The target is a DUF7009 family protein from Fulvivirga, possibly a single domain of it.

Target sequence: MKIRIKGNTLRFRLSQSEVEELKNEGRTSDSIDFGPRKLIYTLQVTDQPEVTASYDADFIMVNIPSEISEKWVNTNQVGFDAEQPLNEGDKLYILVEKDFQCLNPRRGEDESDLFDNPQNDTC

The binder is a 119-residue nanobody, and residues are numbered sequentially along each chain.

Starting sequence: EVQLLESGGGLVQPGGSLRLSCAASGRISRIYDMAWFRQAPGKERELVSEIDFLDDPNYADSVKGRFTISRDNSKNTLYLQMNSLKPEDTAVYYCNALISVRGFANAYWGQGTLVTVSS

Structure prediction before any mutation:
């Protein structure tokens, strides 16, 4: 699972196995280990009406409504996004997408578990 | 309906310059990554340059130092400045973008613009 954080935006890219795990288990997670502590980032299907994200303790949690997840995991839809309102008119931007093989693969990157490139995405 | 429209292609001599534009139109919630691809006759389509949603550019080795990608988010327009053009740059150039419409993100393609580099 790839996570990119910039410009008050959380961007996730999921491999085929991770999309399948989300479909079958309703959840997929990855982590980065800092030694004493891990940062864990989890996407999970919930009954909430909106796509939301939270950061609490060592967890970044993205909540996905079941209808949005079901459509995304079962169709050719590349991704989904949301704008989560914050205080004073600020927003958290959330983007979740399938991780596609590059047309010109990056040196040293393993793309064997990535989606076949339909010419819809960039590296 | 979202559309990407390329312009600025044409016939140019080796060593010349062209500037391609790609205008995105329609009901757009947000534009993320944008890219230029090209396809020469009898060859596979290849990535030329990309710019991510954070404005970080990347270039194919064959065009580094000659081409410059940029975008104007206020106009939803992508640019490719092509300098020191070579005959091997002859191709149809395609615009590609990841675009969100009401929470649904998909990739879109333009119809392409022809660049011919010939004496």
């Amino acid at each position: 699972m790839k996570i990119r954080i910039k410009g008050n935006t959380l961007r996730f890219r999921l491999s085929q196995s991770e999309v399948e795990e989300l479909k079958n288990e309703g959840r997929t997670s990855d982590s980065i280990d800092f030694g004493p502590r891990k940062l864990i980032y989890t996407l999970q299907v919930t009954d909430q009406p909106e796509v939301t994200a939270s950061y609490d303790a060592d967890f970044i949690m993205v909540n996905i409504p079941s209808e949005i997840s079901e459509k995304w995991v079962n169709t050719n839809q590349v991704g989904f996004d949301a704008e989560q309102p914050l205080n004073e008119g600020d927003k958290l931007y959330i983007l979740v997408e399938k991780d596609f093989q590059c047309l010109n693969p990056r040196r040293g990157e393993d793309e064997s578990d990535l989606f076949d490139n339909p010419q819809n995405d960039t590296c | 309906e979202v559309q990407l429209l390329e312009s600025g292609g044409g016939l140019v001599q080796p060593g010349g310059s062209l500037r391609l534009s790609c205008a995105a139109s329609g009901r757009i919630s947000r534009i993320y990554d944008m890219a230029w691809f090209r396809q020469a006759p009898g060859k596979e389509r290849e990535l030329v340059s990309e710019i991510d949603f954070l404005d970080d550019p990347n270039y194919a080795d064959s065009v580094k130092g000659r081409f410059t990608i940029s975008r104007d988010n206020s106009k939803n327009t992508l640019y490719l400045q092509m300098n020191s053009l070579k005959p091997e740059d002859t191709a149809v150039y395609y615009c590609n973008a990841l675009i969100s419409v009401r929470g649904f993100a998909n990739a879109y393609w333009g119809q392409g613009t022809l660049v011919t580099v010939s004496s």

The site consists of strands and nearby loops. On the target, it includes a basic patch of R4, K6 and R11, a strand running from V78 to D81, the hydrophobic side chains of Y93 and L95, and a loop around Q119 and T122. The nanobody meets the basic patch with CDR1 and CDR2, lays CDR3 along the strand, and touches the loop partly through its framework.

Structures here are computed rather than measured, and so is each verdict on whether binding rises, falls or holds. Every variant carries mutations in the nanobody and is compared with the parent sequence, meaning the best design so far.

Problem: Explain how A107->I changes binding to the target.

Solution: It is predicted to boost binding. In CDR3, A107 rests against the target's N120, whereas isoleucine reaches the target's V78. Framework residue F37 loses contact with the target's L103, but the new hydrophobic pairing probably outweighs that loss. This variant becomes the parent sequence.

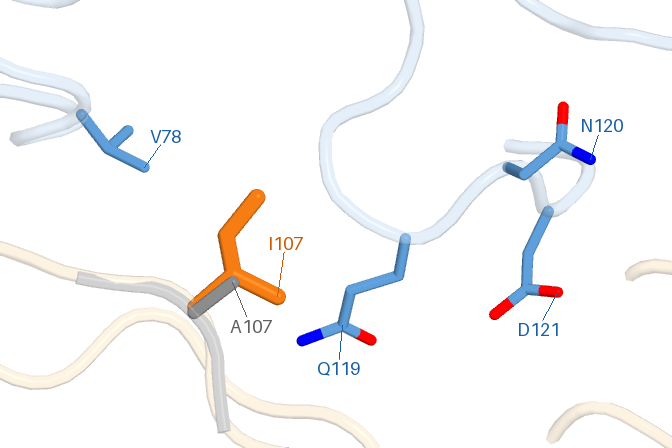
A107->I is shown with the old side chain in gray, the new one in orange, and target residues V78, Q119, N120 and D121 in blue. Throughout, dashed lines are the polar contacts of just the one model drawn; a bond that most other predictions lack is treated as absent in the text.

Problem: How do F53->G and L98->A together change affinity for the target?

Solution: They probably lower it greatly, according to the prediction. In the parent sequence, F53 in CDR2 lies against the target's T9, and L98 in CDR3 grazes the target's R11, V78, L95 and E97. With both side chains cut back, the nanobody cannot be placed reliably on the target. This variant cannot separate the two effects, and neither mutation is kept.

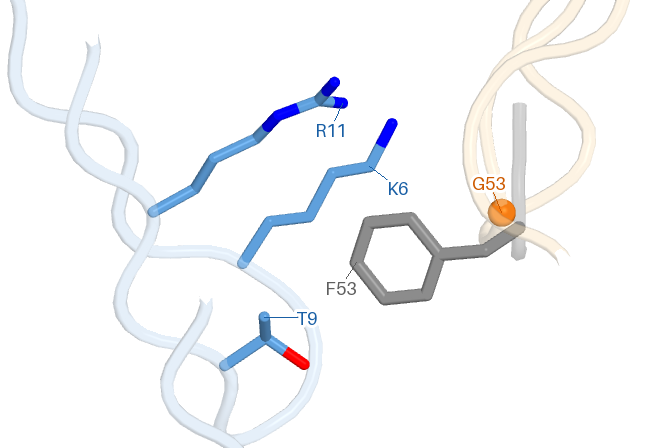
F53->G is shown with target residues K6, T9 and R11.

Problem: State whether L98->S is favourable or unfavourable for binding.

Solution: It is predicted to be strongly unfavourable. Of leucine's light contacts with the target's R11, V78, L95 and E97, serine retains only the last. Such faint contacts hardly explain so large a loss; leucine may also support the shape of CDR3 or shield the interface from water. L98 stays.

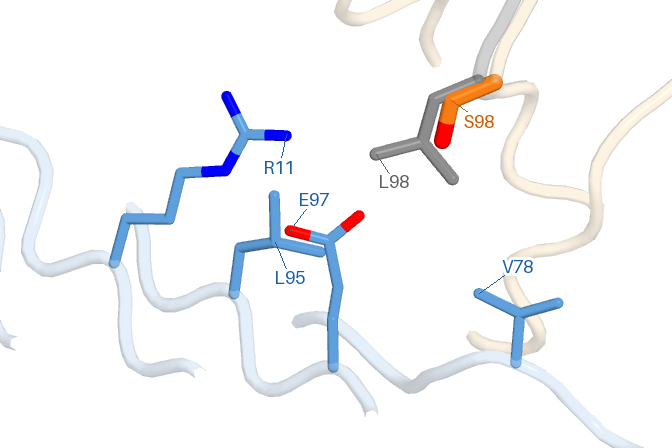
L98->S is shown with target residues R11, V78, L95 and E97.

Problem: Could F104->V give the binder a tighter hold on the target?

Solution: Yes, a tighter hold is expected. F104 in CDR3 leans on the target's K71 and Q77, while valine touches only Q77. The contacts alone do not explain the gain, though a compact side chain may sit more comfortably than an aromatic ring beside these polar residues. V104 joins I107 in the parent sequence.

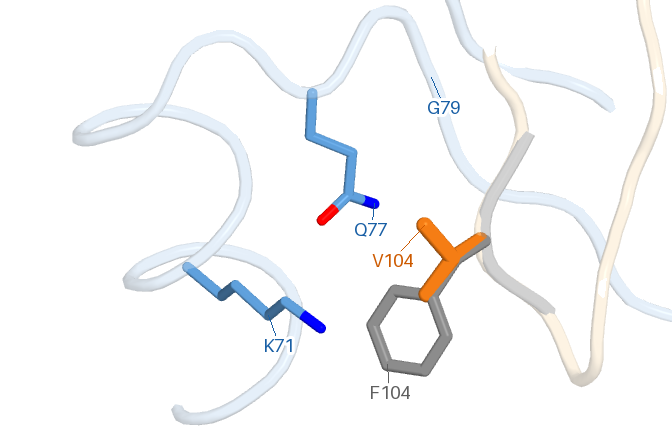
F104->V is shown with target residues K71, Q77 and G79.

Problem: Does V104->T bring about stronger binding than that of the parent sequence?

Solution: No; predicted binding roughly matches it. Threonine, similar in shape to valine, stays against the target's Q77 and adds a hydrogen bond to its K71, while the nanobody's W109 loses contact with the target's N120. The new bond may do little more than replace bonds to water. V104 stays.

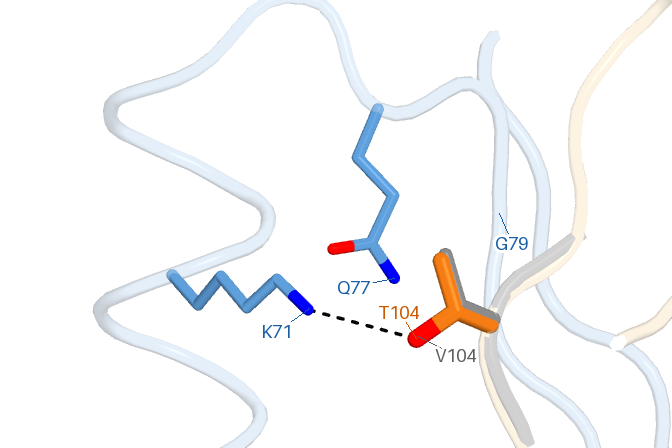
V104->T is shown with target residues K71, Q77 and G79.

Problem: Is S100->D with I107->D an upgrade over the parent sequence for binding?

Solution: No, it is modelled as a large downgrade. In the parent's CDR3, S100 hydrogen-bonds to the target's D81, and I107 sits against the target's V78 and N120. The variant yields no dependable bound structure. Plausibly one aspartate repels D81 and the other puts a charge against hydrophobic V78, but their shares are unknown. Both are discarded.

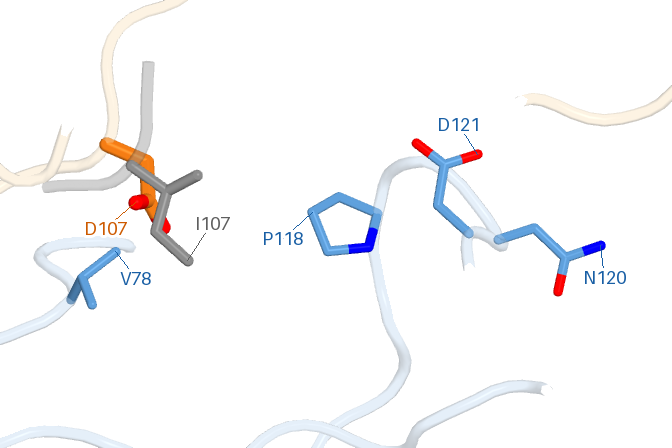
I107->D is shown with target residues V78, P118, N120 and D121.

Problem: Explain briefly how A105->Y changes binding to the target.

Solution: It sharply erodes predicted binding. A105 in CDR3 lies on the target's G79 and forms backbone hydrogen bonds with V78 and G79 of that strand. Tyrosine adds contacts with the target's F80, D81, L95 and E97, including a hydrogen bond to E97, and the nanobody's N106 now touches V78. However, position 105 loses its backbone bond to V78, and the nanobody's F37 leaves the target's N120. The bulky ring probably disturbs the backbone pairing at a cost the extra contacts cannot repay. The mutation is dropped.

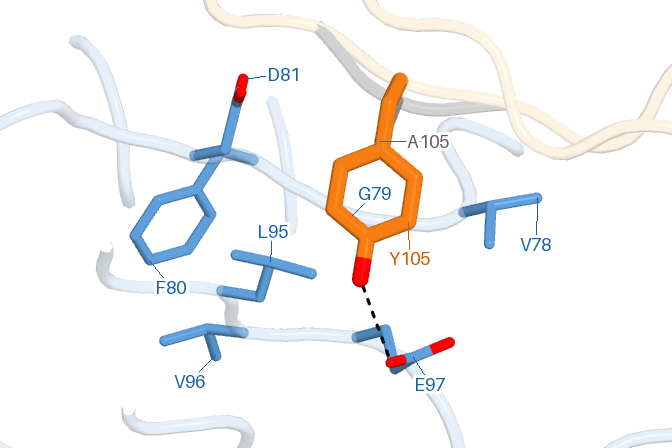
A105->Y is shown with target residues V78 to D81 and L95 to E97.

Problem: How do Y32->L and N106->V change affinity for the target?

Solution: They are expected to lower it substantially. Y32 in CDR1 touches the target's D81 and L95 and hydrogen-bonds to D81; leucine contacts the target's Y93 and L95 but cannot make that bond. N106 in CDR3 hydrogen-bonds to the backbone of the target's V78, whereas valine finds no lasting partner. Losing these bonds probably outweighs gains elsewhere, including a salt bridge from the nanobody's R30 to the target's E83. Neither mutation is tested alone, and neither is kept.

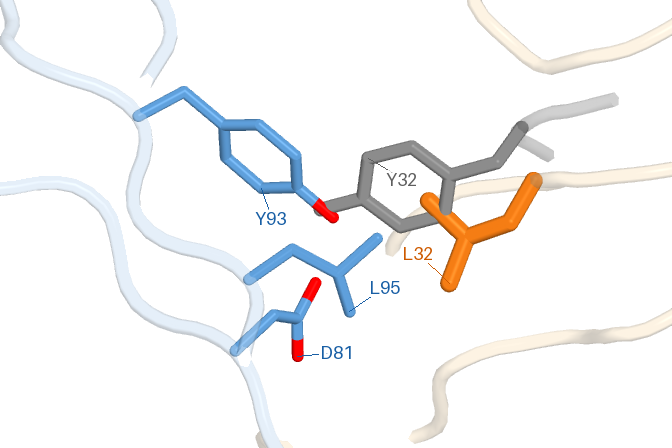
Y32->L is shown with target residues D81, Y93 and L95.

Problem: State whether S100->R is favourable or unfavourable for binding.

Solution: It is computed to be very unfavourable. Serine hydrogen-bonds to the target's D81, and arginine might seem a natural partner for that acid, yet no reliable binding arrangement emerges. The position may have too little room for a long side chain, even one of complementary charge. S100 stays.

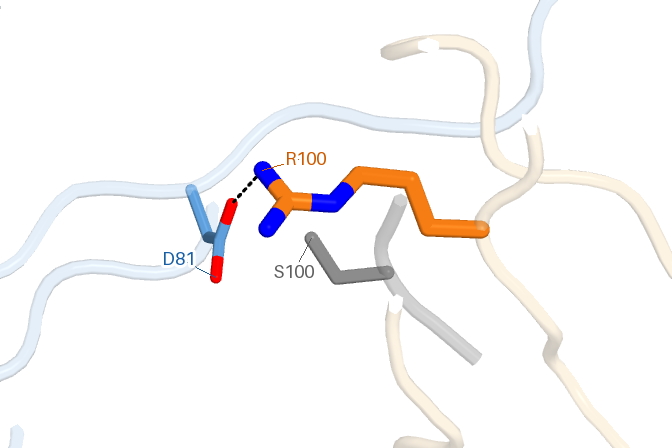
S100->R is shown with target residue D81.

Problem: Could L54->F with I107->Y give the binder a tighter hold on the target?

Solution: No, the modelled hold stays similar. L54 in CDR2 touches the target's K6 and G7; phenylalanine covers its R4, K6 and T9 and adds a backbone hydrogen bond to K6. Y107 keeps the contact with the target's V78 and exchanges N120 for P118 and Q119. Elsewhere the nanobody gains contacts with the target's L103 and Q119 and loses others with N120. The two rings seem tolerated together without net benefit, so the parent sequence stands.

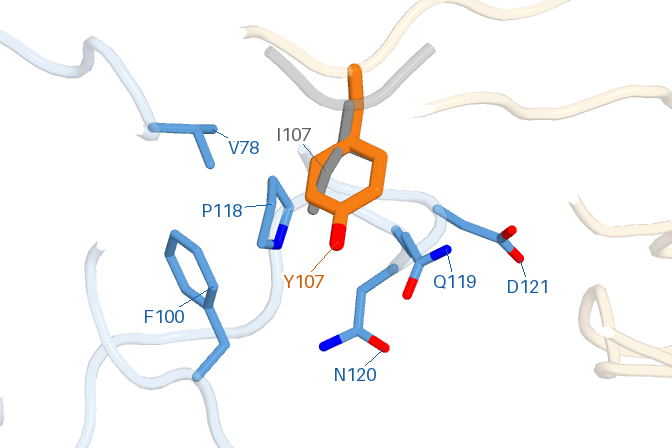
I107->Y is shown with target residues including V78, P118, Q119 and N120.

Problem: Does N96->F bring about stronger binding than that of the parent sequence?

Solution: No; computed binding is about level. N96, at the base of CDR3, only brushes the target's N120 and T122, and phenylalanine makes no persistent contact. The nanobody's W109 also slips away from N120. Position 96 appears to contribute little with either side chain, and N96 stays.

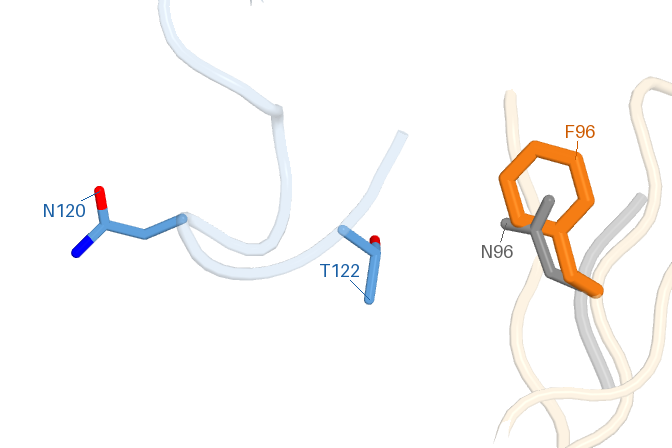
N96->F is shown with target residues N120 and T122.

Problem: Is Y32->E with D33->E an upgrade over the parent sequence for binding?

Solution: No, the prediction is a steep downgrade. In CDR1, E32 still touches the target's L95, but it replaces tyrosine's hydrogen bond to the target's D81 with a negative charge close to that acid. E33 keeps aspartate's salt bridge to the target's R11 and adds one to its R13. Repulsion at position 32 is therefore the likelier cause, although the pair does not isolate it. Both are discarded.

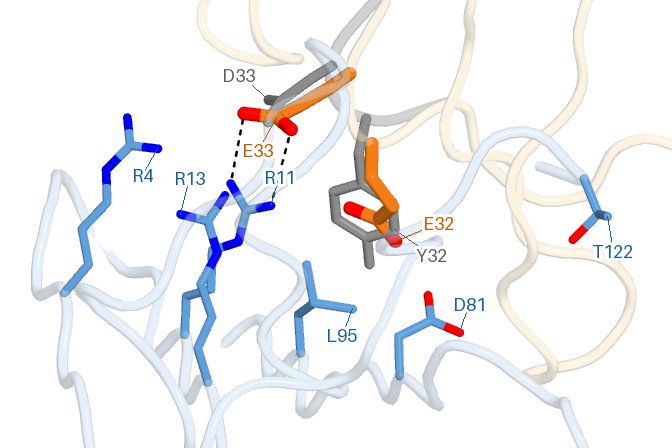
Y32->E and D33->E are shown with target residues including R11, R13, D81 and L95.

Problem: Explain how D33->K and V104->S change binding to the target.

Solution: They are predicted to erode it. Lysine gives up the salt bridge from D33 to the target's R11 and finds no stable contact, as might be expected of a positive charge facing a basic patch. Serine, like valine, touches the target's Q77. The lost salt bridge is a plausible cause, but the smaller side chain at 104 may contribute. Neither is carried forward.

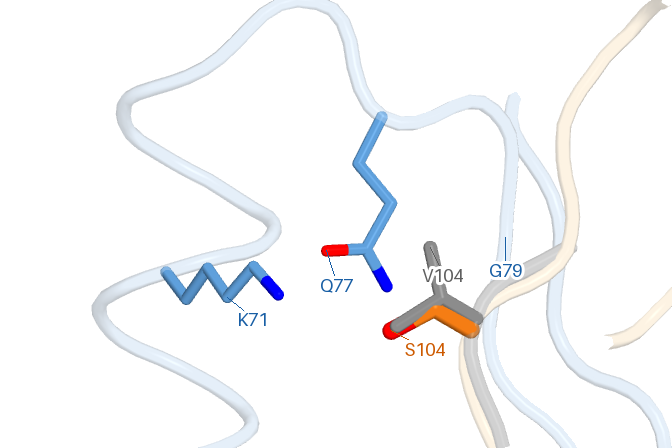
V104->S is shown with target residues K71, Q77 and G79.

Problem: How does F53->L change affinity for the target?

Solution: It probably leaves it unchanged, going by the prediction. Phenylalanine rests on the target's T9, while leucine has no consistent contact, so that interaction seems dispensable. This suggests the ring is not essential, though it does not show that glycine would be tolerated. F53 stays.

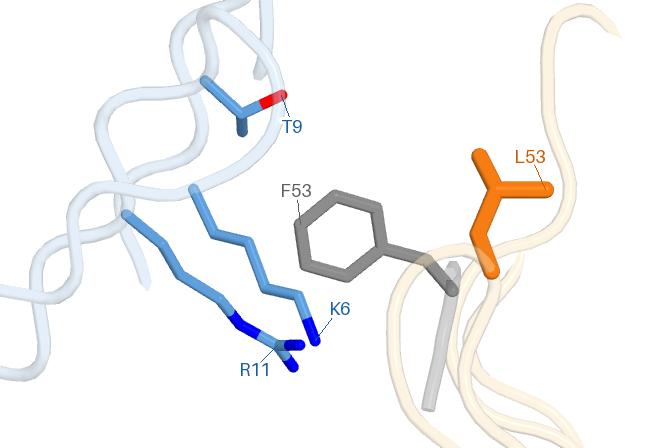
F53->L is shown with target residues K6, T9 and R11.

Problem: State whether I107->L is favourable or unfavourable for binding.

Solution: Neither; as modelled, it looks neutral. Both side chains lie against the target's V78 and N120. Together with the tyrosine variant, this suggests that hydrophobic bulk reaching V78 matters more than exact shape. I107 stays.

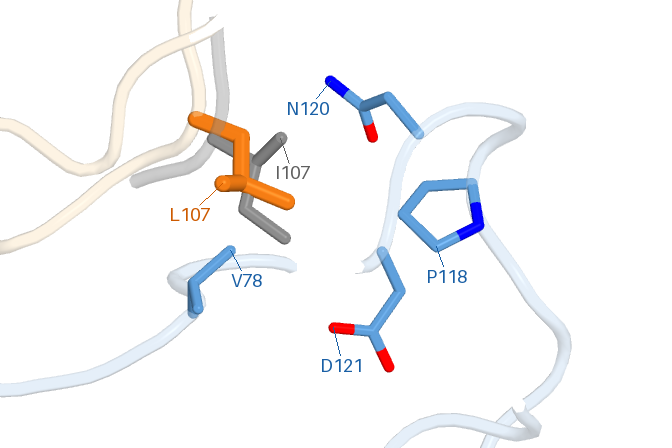
I107->L is shown with target residues V78, P118, N120 and D121.

Problem: Could Y32->W with A105->V give the binder a tighter hold on the target?

Solution: Yes, the predicted hold is tighter. Tryptophan preserves tyrosine's contacts with the target's D81 and L95, including the hydrogen bond to D81, and also reaches its T9. Valine adds contacts with the target's F80, D81 and L95 and, unlike tyrosine at 105, keeps the backbone bonds to both V78 and G79. The nanobody's R30 gains a salt bridge to the target's E83, while its F37 leaves the target's N120. Both mutations seem to fill space without sacrificing hydrogen bonds, but neither can be credited alone. Both enter the parent sequence.

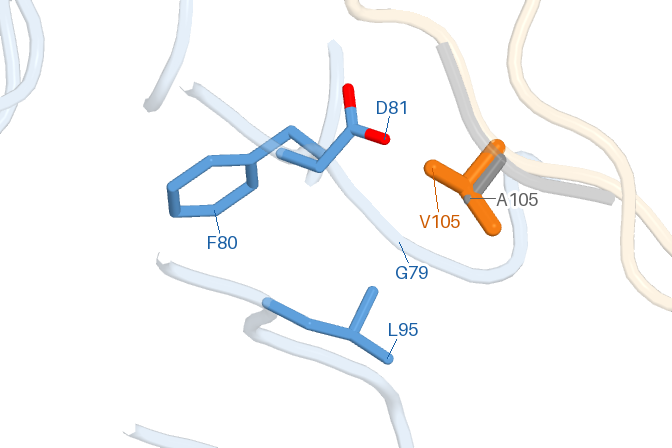
A105->V is shown with target residues G79, F80, D81 and L95.

Problem: Does S100->M bring about stronger binding than that of the parent sequence?

Solution: No, binding is expected to weaken. Methionine touches the target's D81 without serine's hydrogen bond, and the backbone bond from the nanobody's G103 to D81 also disappears. The nanobody's R30 moves off the target's Y93 and forms a salt bridge with D81, apparently without making up the loss. A longer side chain probably displaces this part of CDR3. S100 stays.

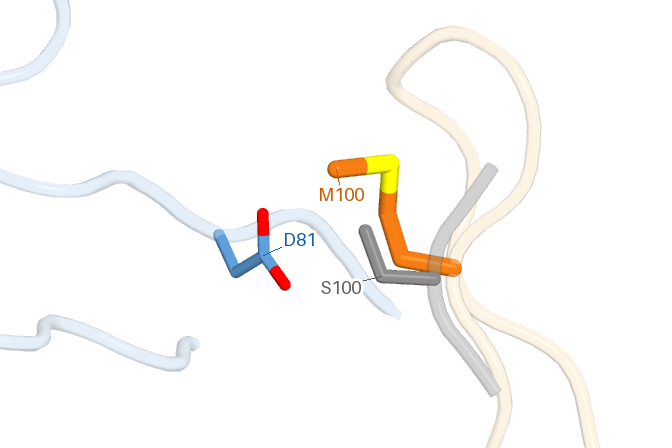
S100->M is shown with target residue D81.

The best design overall combines Y32->W, F104->V, A105->V and A107->I. It is predicted to bind far better than the starting nanobody, and its interface is modelled with confidence.

Final sequence: EVQLLESGGGLVQPGGSLRLSCAASGRISRIWDMAWFRQAPGKERELVSEIDFLDDPNYADSVKGRFTISRDNSKNTLYLQMNSLKPEDTAVYYCNALISVRGVVNIYWGQGTLVTVSS

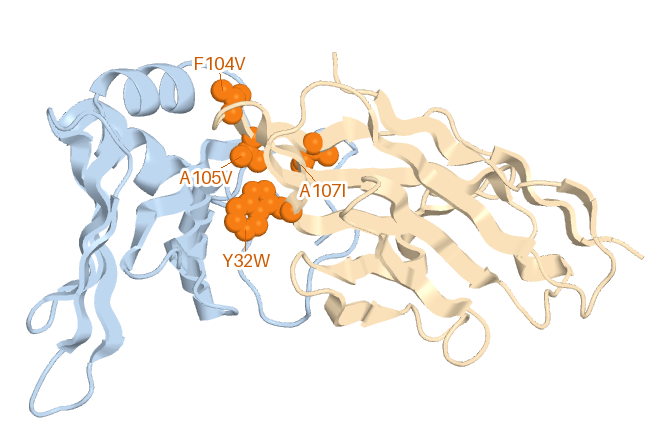
The final complex is shown with the target in pale blue, the binder in pale orange, and the side chains that differ from the start as orange spheres.

The predictions favour a binder whose CDR3 pairs with the target's strand from V78 to D81, through the backbones of binder residues 103 and 105 and a hydrogen bond from N106. Around that pairing, they favour a small hydrogen-bonding serine at binder position 100, compact valine or threonine at 104, leucine at 98, and a hydrophobic side chain at 107 long enough to reach the target's V78. Position 32 does best as an aromatic residue that can donate a hydrogen bond to the target's D81, with tryptophan there and valine at 105 the best combination tried. The binder's acidic D33, D52 and D56 complement the target's R11, R4 and K6, although D52 and D56 are never varied. Binder positions 53, 54 and 96 appear more permissive.

The predictions argue against negative charge beside the target's D81 or V78, positive charge facing its R11, and, in the binder, long side chains at 100, small ones at 98 and a large ring at 105. Added bulk appears to help only when the existing hydrogen bonds to the target's strand survive.